Designing a minibinder against a putative restriction endonuclease domain-containing protein from Myxococcota

Target sequence: MKIPFQRRPGGRWPGGWWFATEVELELAPDQVFRPDVVGWRRERAPERPSGSPVRIRPDWVCGVLSPDNARNDTVKKMRVYQRCQLPHYWVIDPREETMTVYRWTPEGYLVALRAERGERVRAEPFDAIELQVGVLFGDEREDE

Starting binder, 75 residues: QEEEEERETEILMPLLRLAMSAINKFEVEASDDDDDDDGDDPEDAAFFFIILIIALAVKAKIERFREREERERQQ

Computed backbone of the complex, before any changes:
Amino acid sequence: MKIPFQRRPGGRWPGGWWFATEVELELAPDQVFRPDVVGWRRERAPERPSGSPVRIRPDWVCGVLSPDNARNDTVKKMRVYQRCQLPHYWVIDPREETMTVYRWTPEGYLVALRAERGERVRAEPFDAIELQVGVLFGDEREDE
Amino acid sequence: QEEEEERETEILMPLLRLAMSAINKFEVEASDDDDDDDGDDPEDAAFFFIILIIALAVKAKIERFREREERERQQ
């Protein structure tokens, strides 16, 4: 069963997202990041972003924590993401088996959702679809 | 064995790249047709593939945690 994102009736379909992995993002001078997954809304990027580095600000970024000082890395990323007003940032912790959804606000990132393996959630900006969080950690999907 | 785990890791990165390419191609084909009202929703398909991509990245990072812990025990 599918739960669609919003669509306009009639006319050209507005498109959804461009997604990428292994992309170098330069969002501040001399600060390059390589998030695990990146997304741009196609209305902000009518052509797929390309090049190295890419300087078009994403609308969503997902990071999976790694052993290389995950705490320090997240702090640096959030400062840059905050300054460029990146709307949604996901952090997946493979050891704690959690996901955290951050939503940009002028005062700082708000924790819009914090969930663990076993929960079913609707995670911004893809909240039209119910996500079984455990699938991120190796669970099999459970269909109805 | 460690060799089998390293081989699986080496396979995962190309699969992630292939899955991402398929996601982007799928959405472009659906969104550029003039019949954009009644087909499958490309955003739903992209979401399912994105979840798969993240799950593969999680698996790869867990294997890196295990490798790091093993090296630290040897030092």

The binder has two helices joined by an acidic loop. Its first helix lies along target residues Trp17 to Glu22 and reaches Arg42 and Arg48. Its second crosses a hydrophobic target surface that includes Phe19, Trp60, Val64, Phe126 and Leu136, ending near the target's Asp36, Asp68 and Arg95. All structures and binding outcomes here are computed, and none is measured.

The starting design is the current lead for the first trial, which puts tyrosine in place of Ala30, a first-helix residue with no lasting target contact. In this variant, the binder's predicted hold on the target is essentially unchanged. The tyrosine finds no steady partner, and the binder moves, gaining contact with target Phe5 but losing its hydrogen bond to the target's Phe19 backbone.

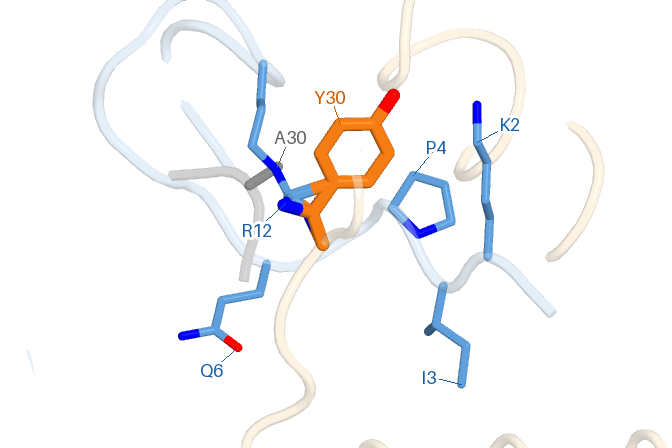
Tyrosine (orange) in place of binder Ala30 (gray), with target Lys2, Ile3, Pro4, Gln6 and Arg12 in blue. Throughout, dashed lines are the polar contacts of just the one model drawn; the description keeps to bonds found in a majority of the models.

Next comes leucine in place of Ile50, which sits in the second helix against target Phe19 and Trp60. The substitution is predicted to be binding-neutral. Leucine keeps those partners and adds target Phe126, suggesting that either isomer suits this aromatic patch.

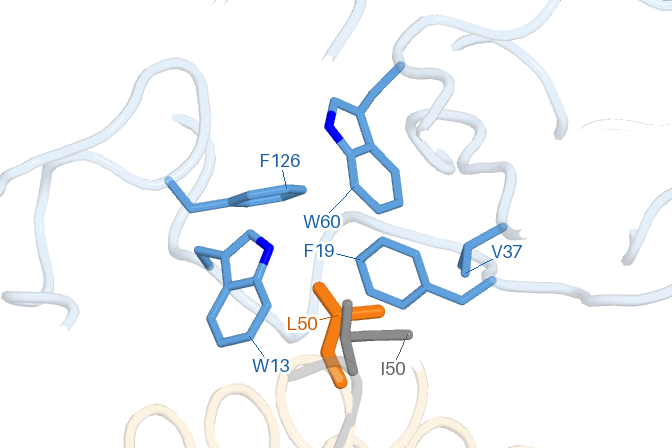
Leucine in place of binder Ile50, with target Phe19, Trp60 and Phe126.

The third trial puts leucine in place of Gly39 and Arg68, glycine in place of Asp41 and lysine in place of Glu69. Binder Gly39 is unengaged, while Asp41, Arg68 and Glu69 form salt bridges with target Arg7, Asp68 and Arg95, respectively. Predicted binding stays put. The bridges disappear and the leucines only graze the target, so these peripheral charge pairs may contribute little.

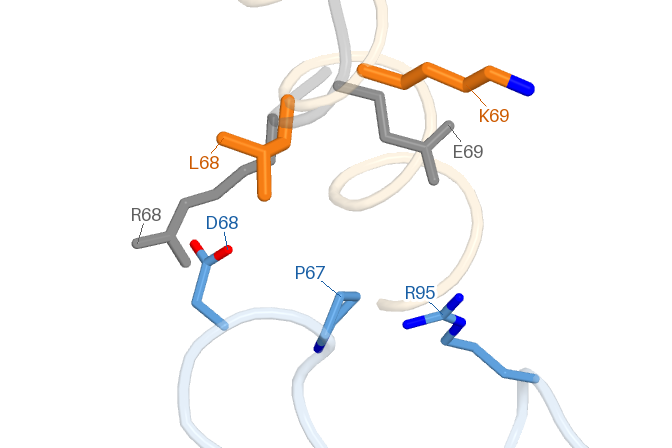
Leucine and lysine in place of binder Arg68 and Glu69, with target Pro67, Asp68 and Arg95.

At the start of the second helix, glutamine goes in place of Pro42, which rests on target Trp13. With this change, the binder is expected to bind about equally well. Glutamine gives up the contact, which therefore looks dispensable.

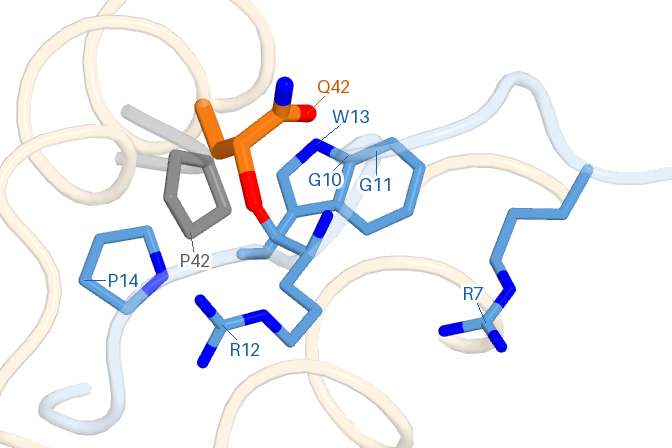
Glutamine in place of binder Pro42, with target Arg7, Trp13 and Pro14.

The fifth trial has leucine in place of Arg17, alanine in place of Glu43, valine in place of Ile50 and histidine in place of Arg68. On the target, the old residues meet, in order, Glu22; Trp13; Phe19 and Trp60; and Pro67 and Asp68. Relative to the current lead, computed binding is about the same. The arginines' salt bridges go, but valine still reaches the same aromatic rings, which may be enough.

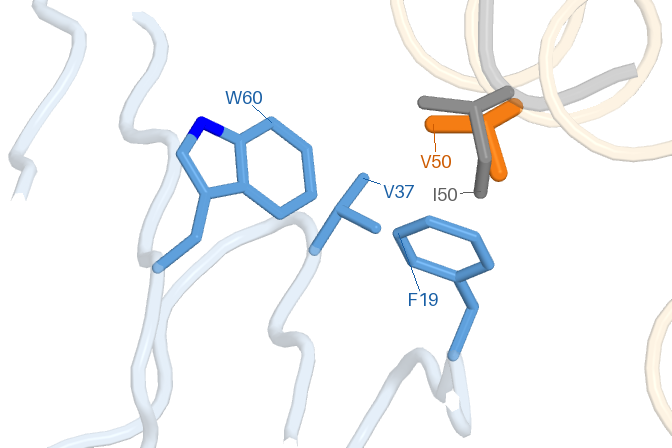
Valine in place of binder Ile50, with target Phe19, Val37 and Trp60.

Glycine in place of Asp37 alters a loop position with no steady partner. It appears to have no effect on modelled binding. The pose adjusts, but glycine also stays clear of the target, as would fit a simple linker residue.

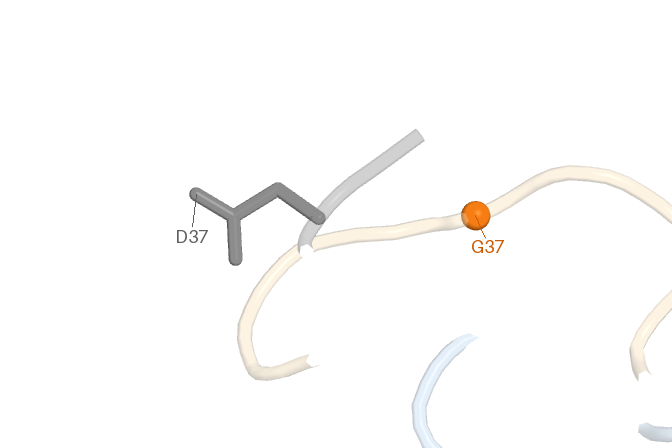
Glycine in place of binder Asp37, with the old binder overlaid on the new pose and no target residue near enough to draw.

The seventh trial puts threonine in place of Ser31, serine in place of Ala46, valine in place of Ala55 and leucine in place of Glu69. Of these, only Ala55 and Glu69 engage the target, at its Leu136 and Arg95. In this variant, the predicted hold is weaker. Serine meets target Trp13 and Pro14, valine adds target Val135, and threonine and leucine lack partners. Binder Ile51 loses target Val135, so valine may be crowding its neighbour, though no single substitution can be blamed.

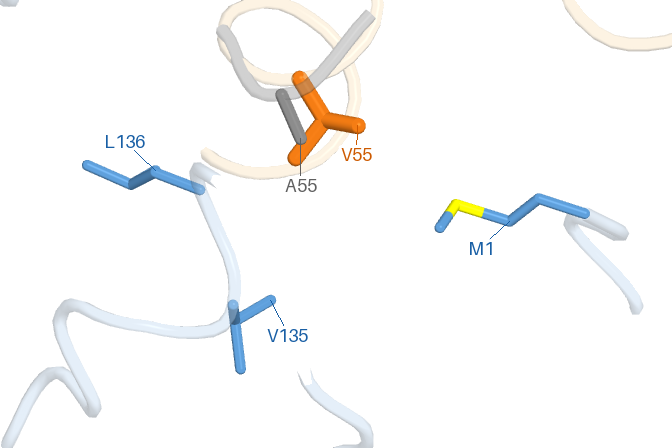
Valine in place of binder Ala55, with target Met1, Val135 and Leu136.

Still on the starting design, lysine goes in place of Met20, which lies against target Phe19 and Ala20. The largely detached loop also takes serine in place of Asp37, phenylalanine in place of Gly39 and asparagine in place of Asp40. The set is computed to be binding-neutral. None of the new residues settles on the target, but fresh second-helix contacts with target Val37 and Thr21 may compensate.

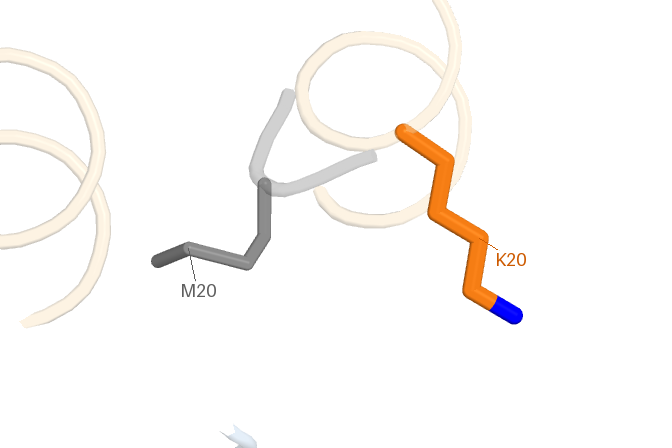
Lysine in place of binder Met20, with the old binder overlaid on the new pose and no target residue within drawing range.

The ninth trial has valine in place of Pro42, leucine in place of Phe47, tyrosine in place of Ile50 and isoleucine in place of Phe65. Their former target partners include Trp13, Phe126, Trp60 and Pro67, respectively. Predicted binding stays level. Tyrosine hydrogen-bonds to the backbone of target Gly15 and Trp17, while leucine keeps target Ile129 but loses Phe126 and Leu131. Gains and losses plausibly cancel.

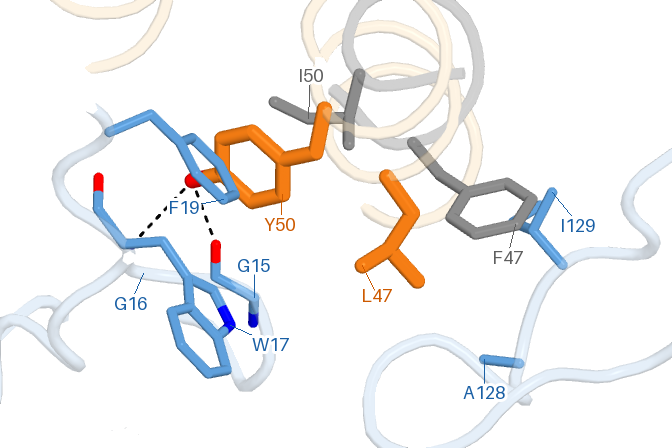
Tyrosine and leucine in place of binder Ile50 and Phe47, with the old binder overlaid on the new pose beside target Gly15, Trp17, Phe19 and Ile129.

The tenth trial puts aspartate in place of Val28, glutamate in place of Ser31 and isoleucine in place of both Ala46 and Ala60. Only Val28 has a steady partner beforehand, target Trp18. With these changes, the binder is predicted to bind better, and it becomes the current lead. Aspartate keeps that contact and forms salt bridges with target Arg42 and Arg48, while binder Ile46 settles against target Pro14 and Phe19. Charge pairing and added hydrophobic burial could each help, but the trial does not separate them.

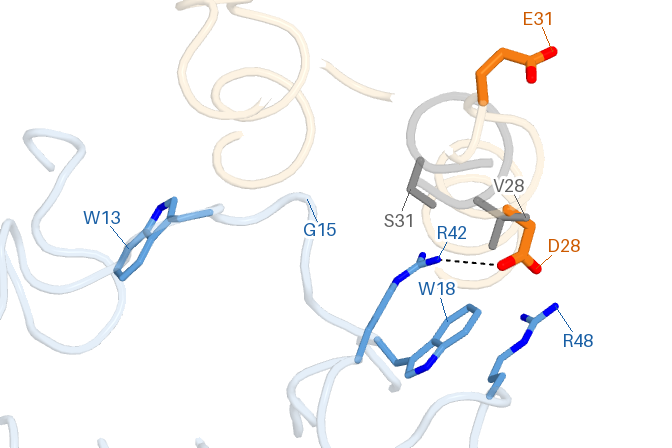
Aspartate and glutamate in place of binder Val28 and Ser31, with target Trp18, Arg42 and Arg48.

On that background come valine in place of Phe47, methionine in place of Ala55 and aspartate in place of Arg64. The phenylalanine covers target Phe126, Ile129 and Leu131, the alanine touches target Leu136, and the arginine meets target Pro67. Relative to the current lead, predicted binding deteriorates sharply. Valine falls short of target Leu131, methionine picks up target Val135 as binder Ile51 loses it, and aspartate has no partner. Poorer packing or repulsion from target Asp68 may contribute.

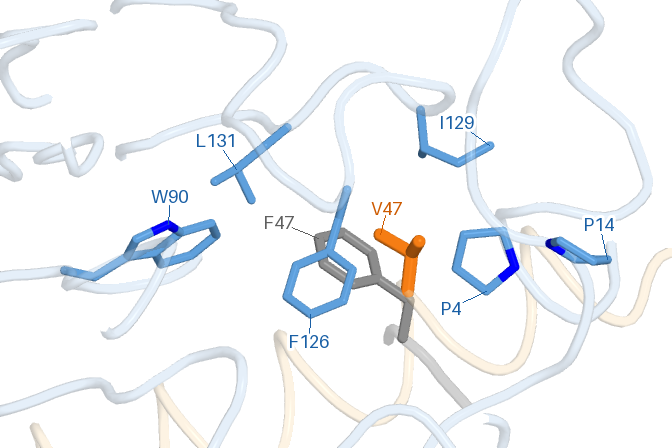
Valine in place of binder Phe47, with target Phe126, Ile129 and Leu131.

The twelfth trial combines tyrosine in place of Ala30 and glutamate in place of Asp40, both unengaged positions, with leucine in place of Ile50, which touches target Phe19 and Trp60. This appears to improve modelled binding, and all three are carried forward. Leucine again adds target Phe126, tyrosine brushes target Arg12, and glutamate stays free. A shift also brings binder Ile23 onto target Phe19 and binder Ile53 onto target Val37. Tyrosine and leucine are each neutral alone in the starting design, so the benefit may depend on the combination or the new background.

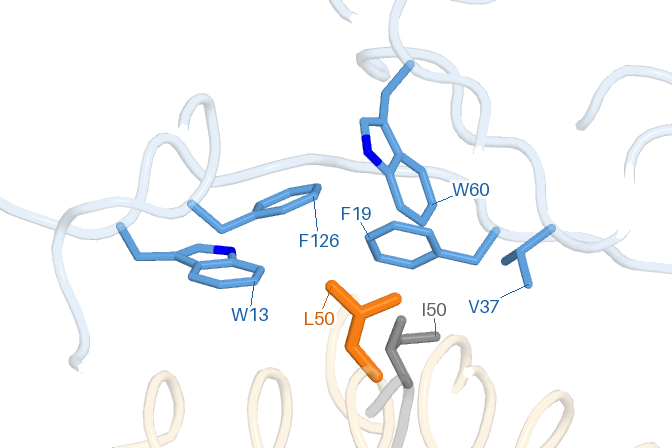
Leucine in place of binder Ile50, with target Phe19, Val37, Trp60 and Phe126.

Next is leucine in place of Lys61. This second-helix lysine pairs with target Asp36, hydrogen-bonds to the target's Val64 backbone and lies along its Val64 to Ser66 stretch. In the variant, the predicted hold is far weaker. No reliable bound arrangement emerges, so new contacts cannot be described. Leucine can supply neither the charge nor the side-chain hydrogen bond, which suggests that the lysine is a polar anchor.

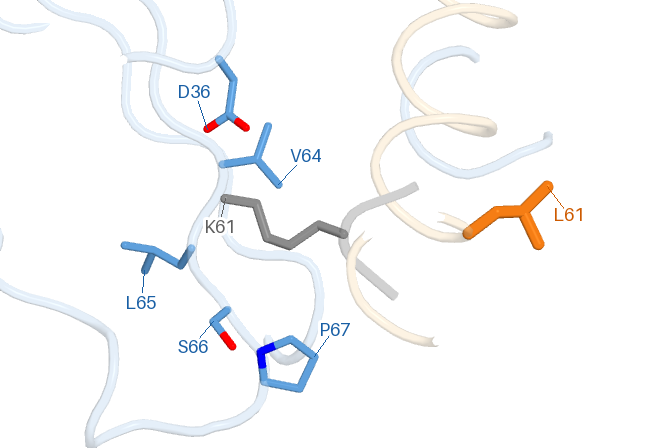
Leucine in place of binder Lys61, overlaid on the earlier pose, with target Asp36, Val64 and Ser66.

One helical turn away, isoleucine goes in place of Val58, which contacts target Val64 and Pro94. This is a predicted gain for binding and joins the current lead. On the target, isoleucine keeps Val64 and trades Pro94 for Ile92, Leu136 and Phe137. Its extra carbon probably fills this hydrophobic pocket more completely.

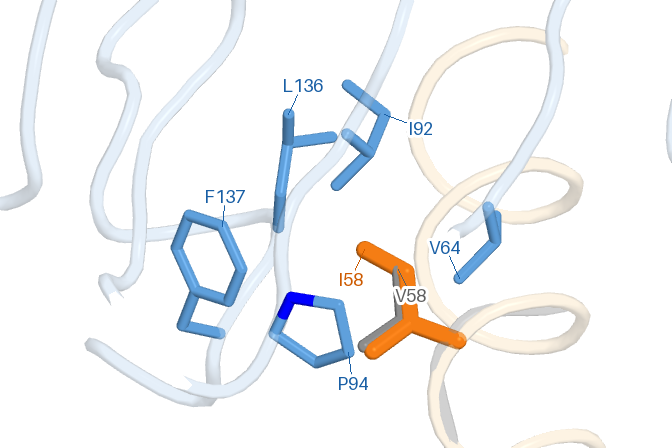
Isoleucine in place of binder Val58, with target Val64, Ile92, Pro94, Leu136 and Phe137.

The fifteenth trial puts arginine in place of Ala55, which rests against target Leu136. Computed binding stays about where it is, so alanine remains. Arginine hydrogen-bonds to the target's Val135 backbone and touches its Gly138. A long side chain evidently can fit here, perhaps by extending along the edge of the site.

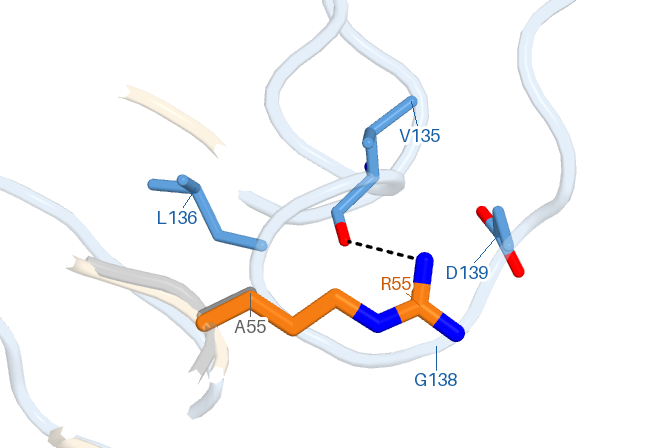
Arginine in place of binder Ala55, with target Val135, Leu136 and Gly138.

Another trial has phenylalanine in place of Met20, glycine in place of the unengaged Asp37 and tyrosine in place of Phe65. The methionine lies along target Phe19 to Thr21, and binder Phe65 against target Pro67 and Asp68. With these changes, the binder is expected to bind far worse. The new phenylalanine reaches target Val37 as binder Ile53 loses it, tyrosine keeps only target Pro67, and binder Glu27 loses its hydrogen bond to target Gly16. A rigid ring at position 20 might disturb the fit, but these modest changes do not clearly explain so large a drop.

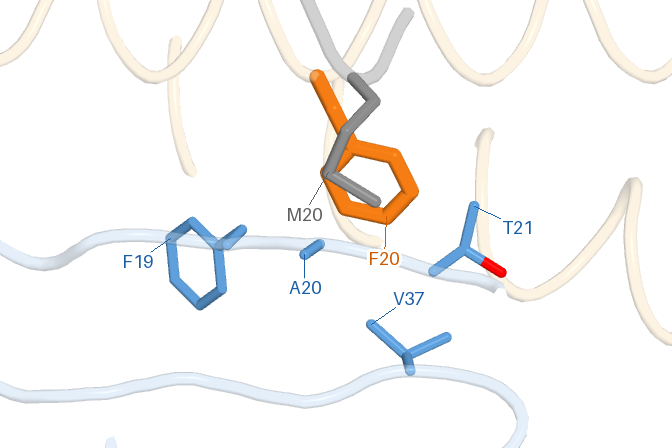
Phenylalanine in place of binder Met20, with target Phe19, Ala20, Thr21 and Val37.

The seventeenth trial puts tyrosine in place of Glu27, arginine in place of Asp28, glutamine in place of Ile54 and glycine in place of Phe65. On the target, the old residues engage, in order, the Gly16 and Trp17 backbone; Arg42; Trp60, Trp90 and Leu136; and Pro67 and Asp68. Against the current lead, predicted binding deteriorates greatly, and the binder cannot be placed with confidence. Possible causes include a positive charge facing target Arg42, a polar amide on the hydrophobic surface, lost hydrogen bonds and a helix-weakening glycine.

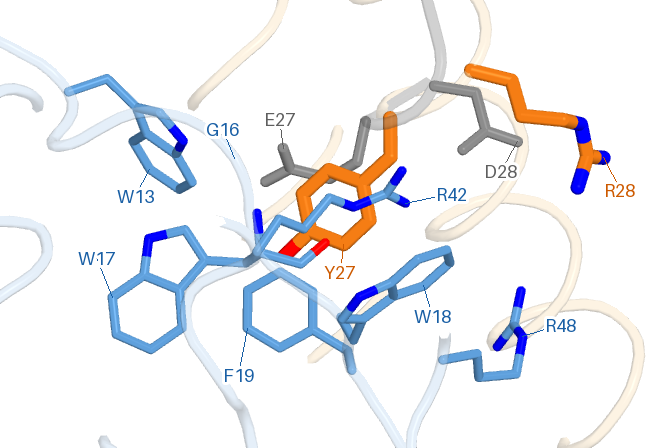
Tyrosine and arginine in place of binder Glu27 and Asp28, overlaid on the earlier pose, with target Gly16, Trp17, Arg42 and Arg48.

The best design overall comes from the fourteenth trial and carries Asp28, Tyr30, Glu31, Glu40, Ile46, Leu50, Ile58 and Ile60 as its changes. It is predicted to bind far better than the start, with a confidently modelled interface.

Final sequence: QEEEEERETEILMPLLRLAMSAINKFEDEYEDDDDDDDGEDPEDAIFFFLILIIALAIKIKIERFREREERERQQ

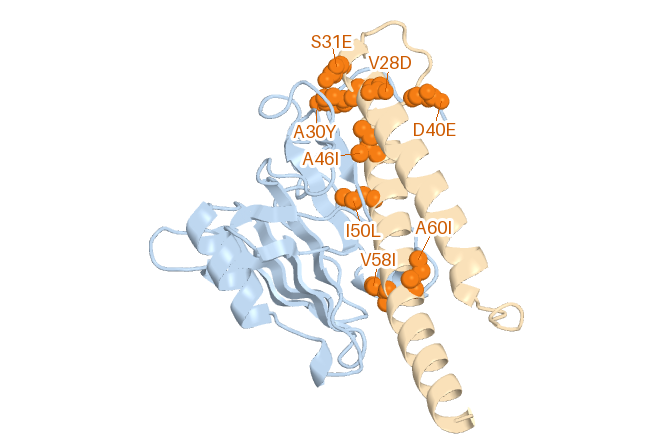
The final complex, with the target pale blue, the binder pale orange and side chains that differ from the start as orange spheres.

For this target, the predictions favor a hydrophobic helix face built from binder Phe47, Leu50, Ile51, Ile54 and Ile58. Position 50 accepts several side chains, while position 58 prefers isoleucine to valine. Beside that face, they strongly favor keeping binder Lys61 to meet target Asp36 and the Val64 backbone. On the first helix, they favor Glu27 against the target backbone and an acid at position 28 facing target Arg42, although that evidence comes from grouped substitutions. The loop positions tried and the outlying salt bridges are forgiving.

The clearest thing to avoid is trading binder Lys61 for a hydrophobic residue such as leucine. More tentatively, since each comes with other changes, the predictions disfavor phenylalanine at binder position 20, a positive charge at 28, a polar residue at 54, larger hydrophobic residues at 55 and an acid at 64.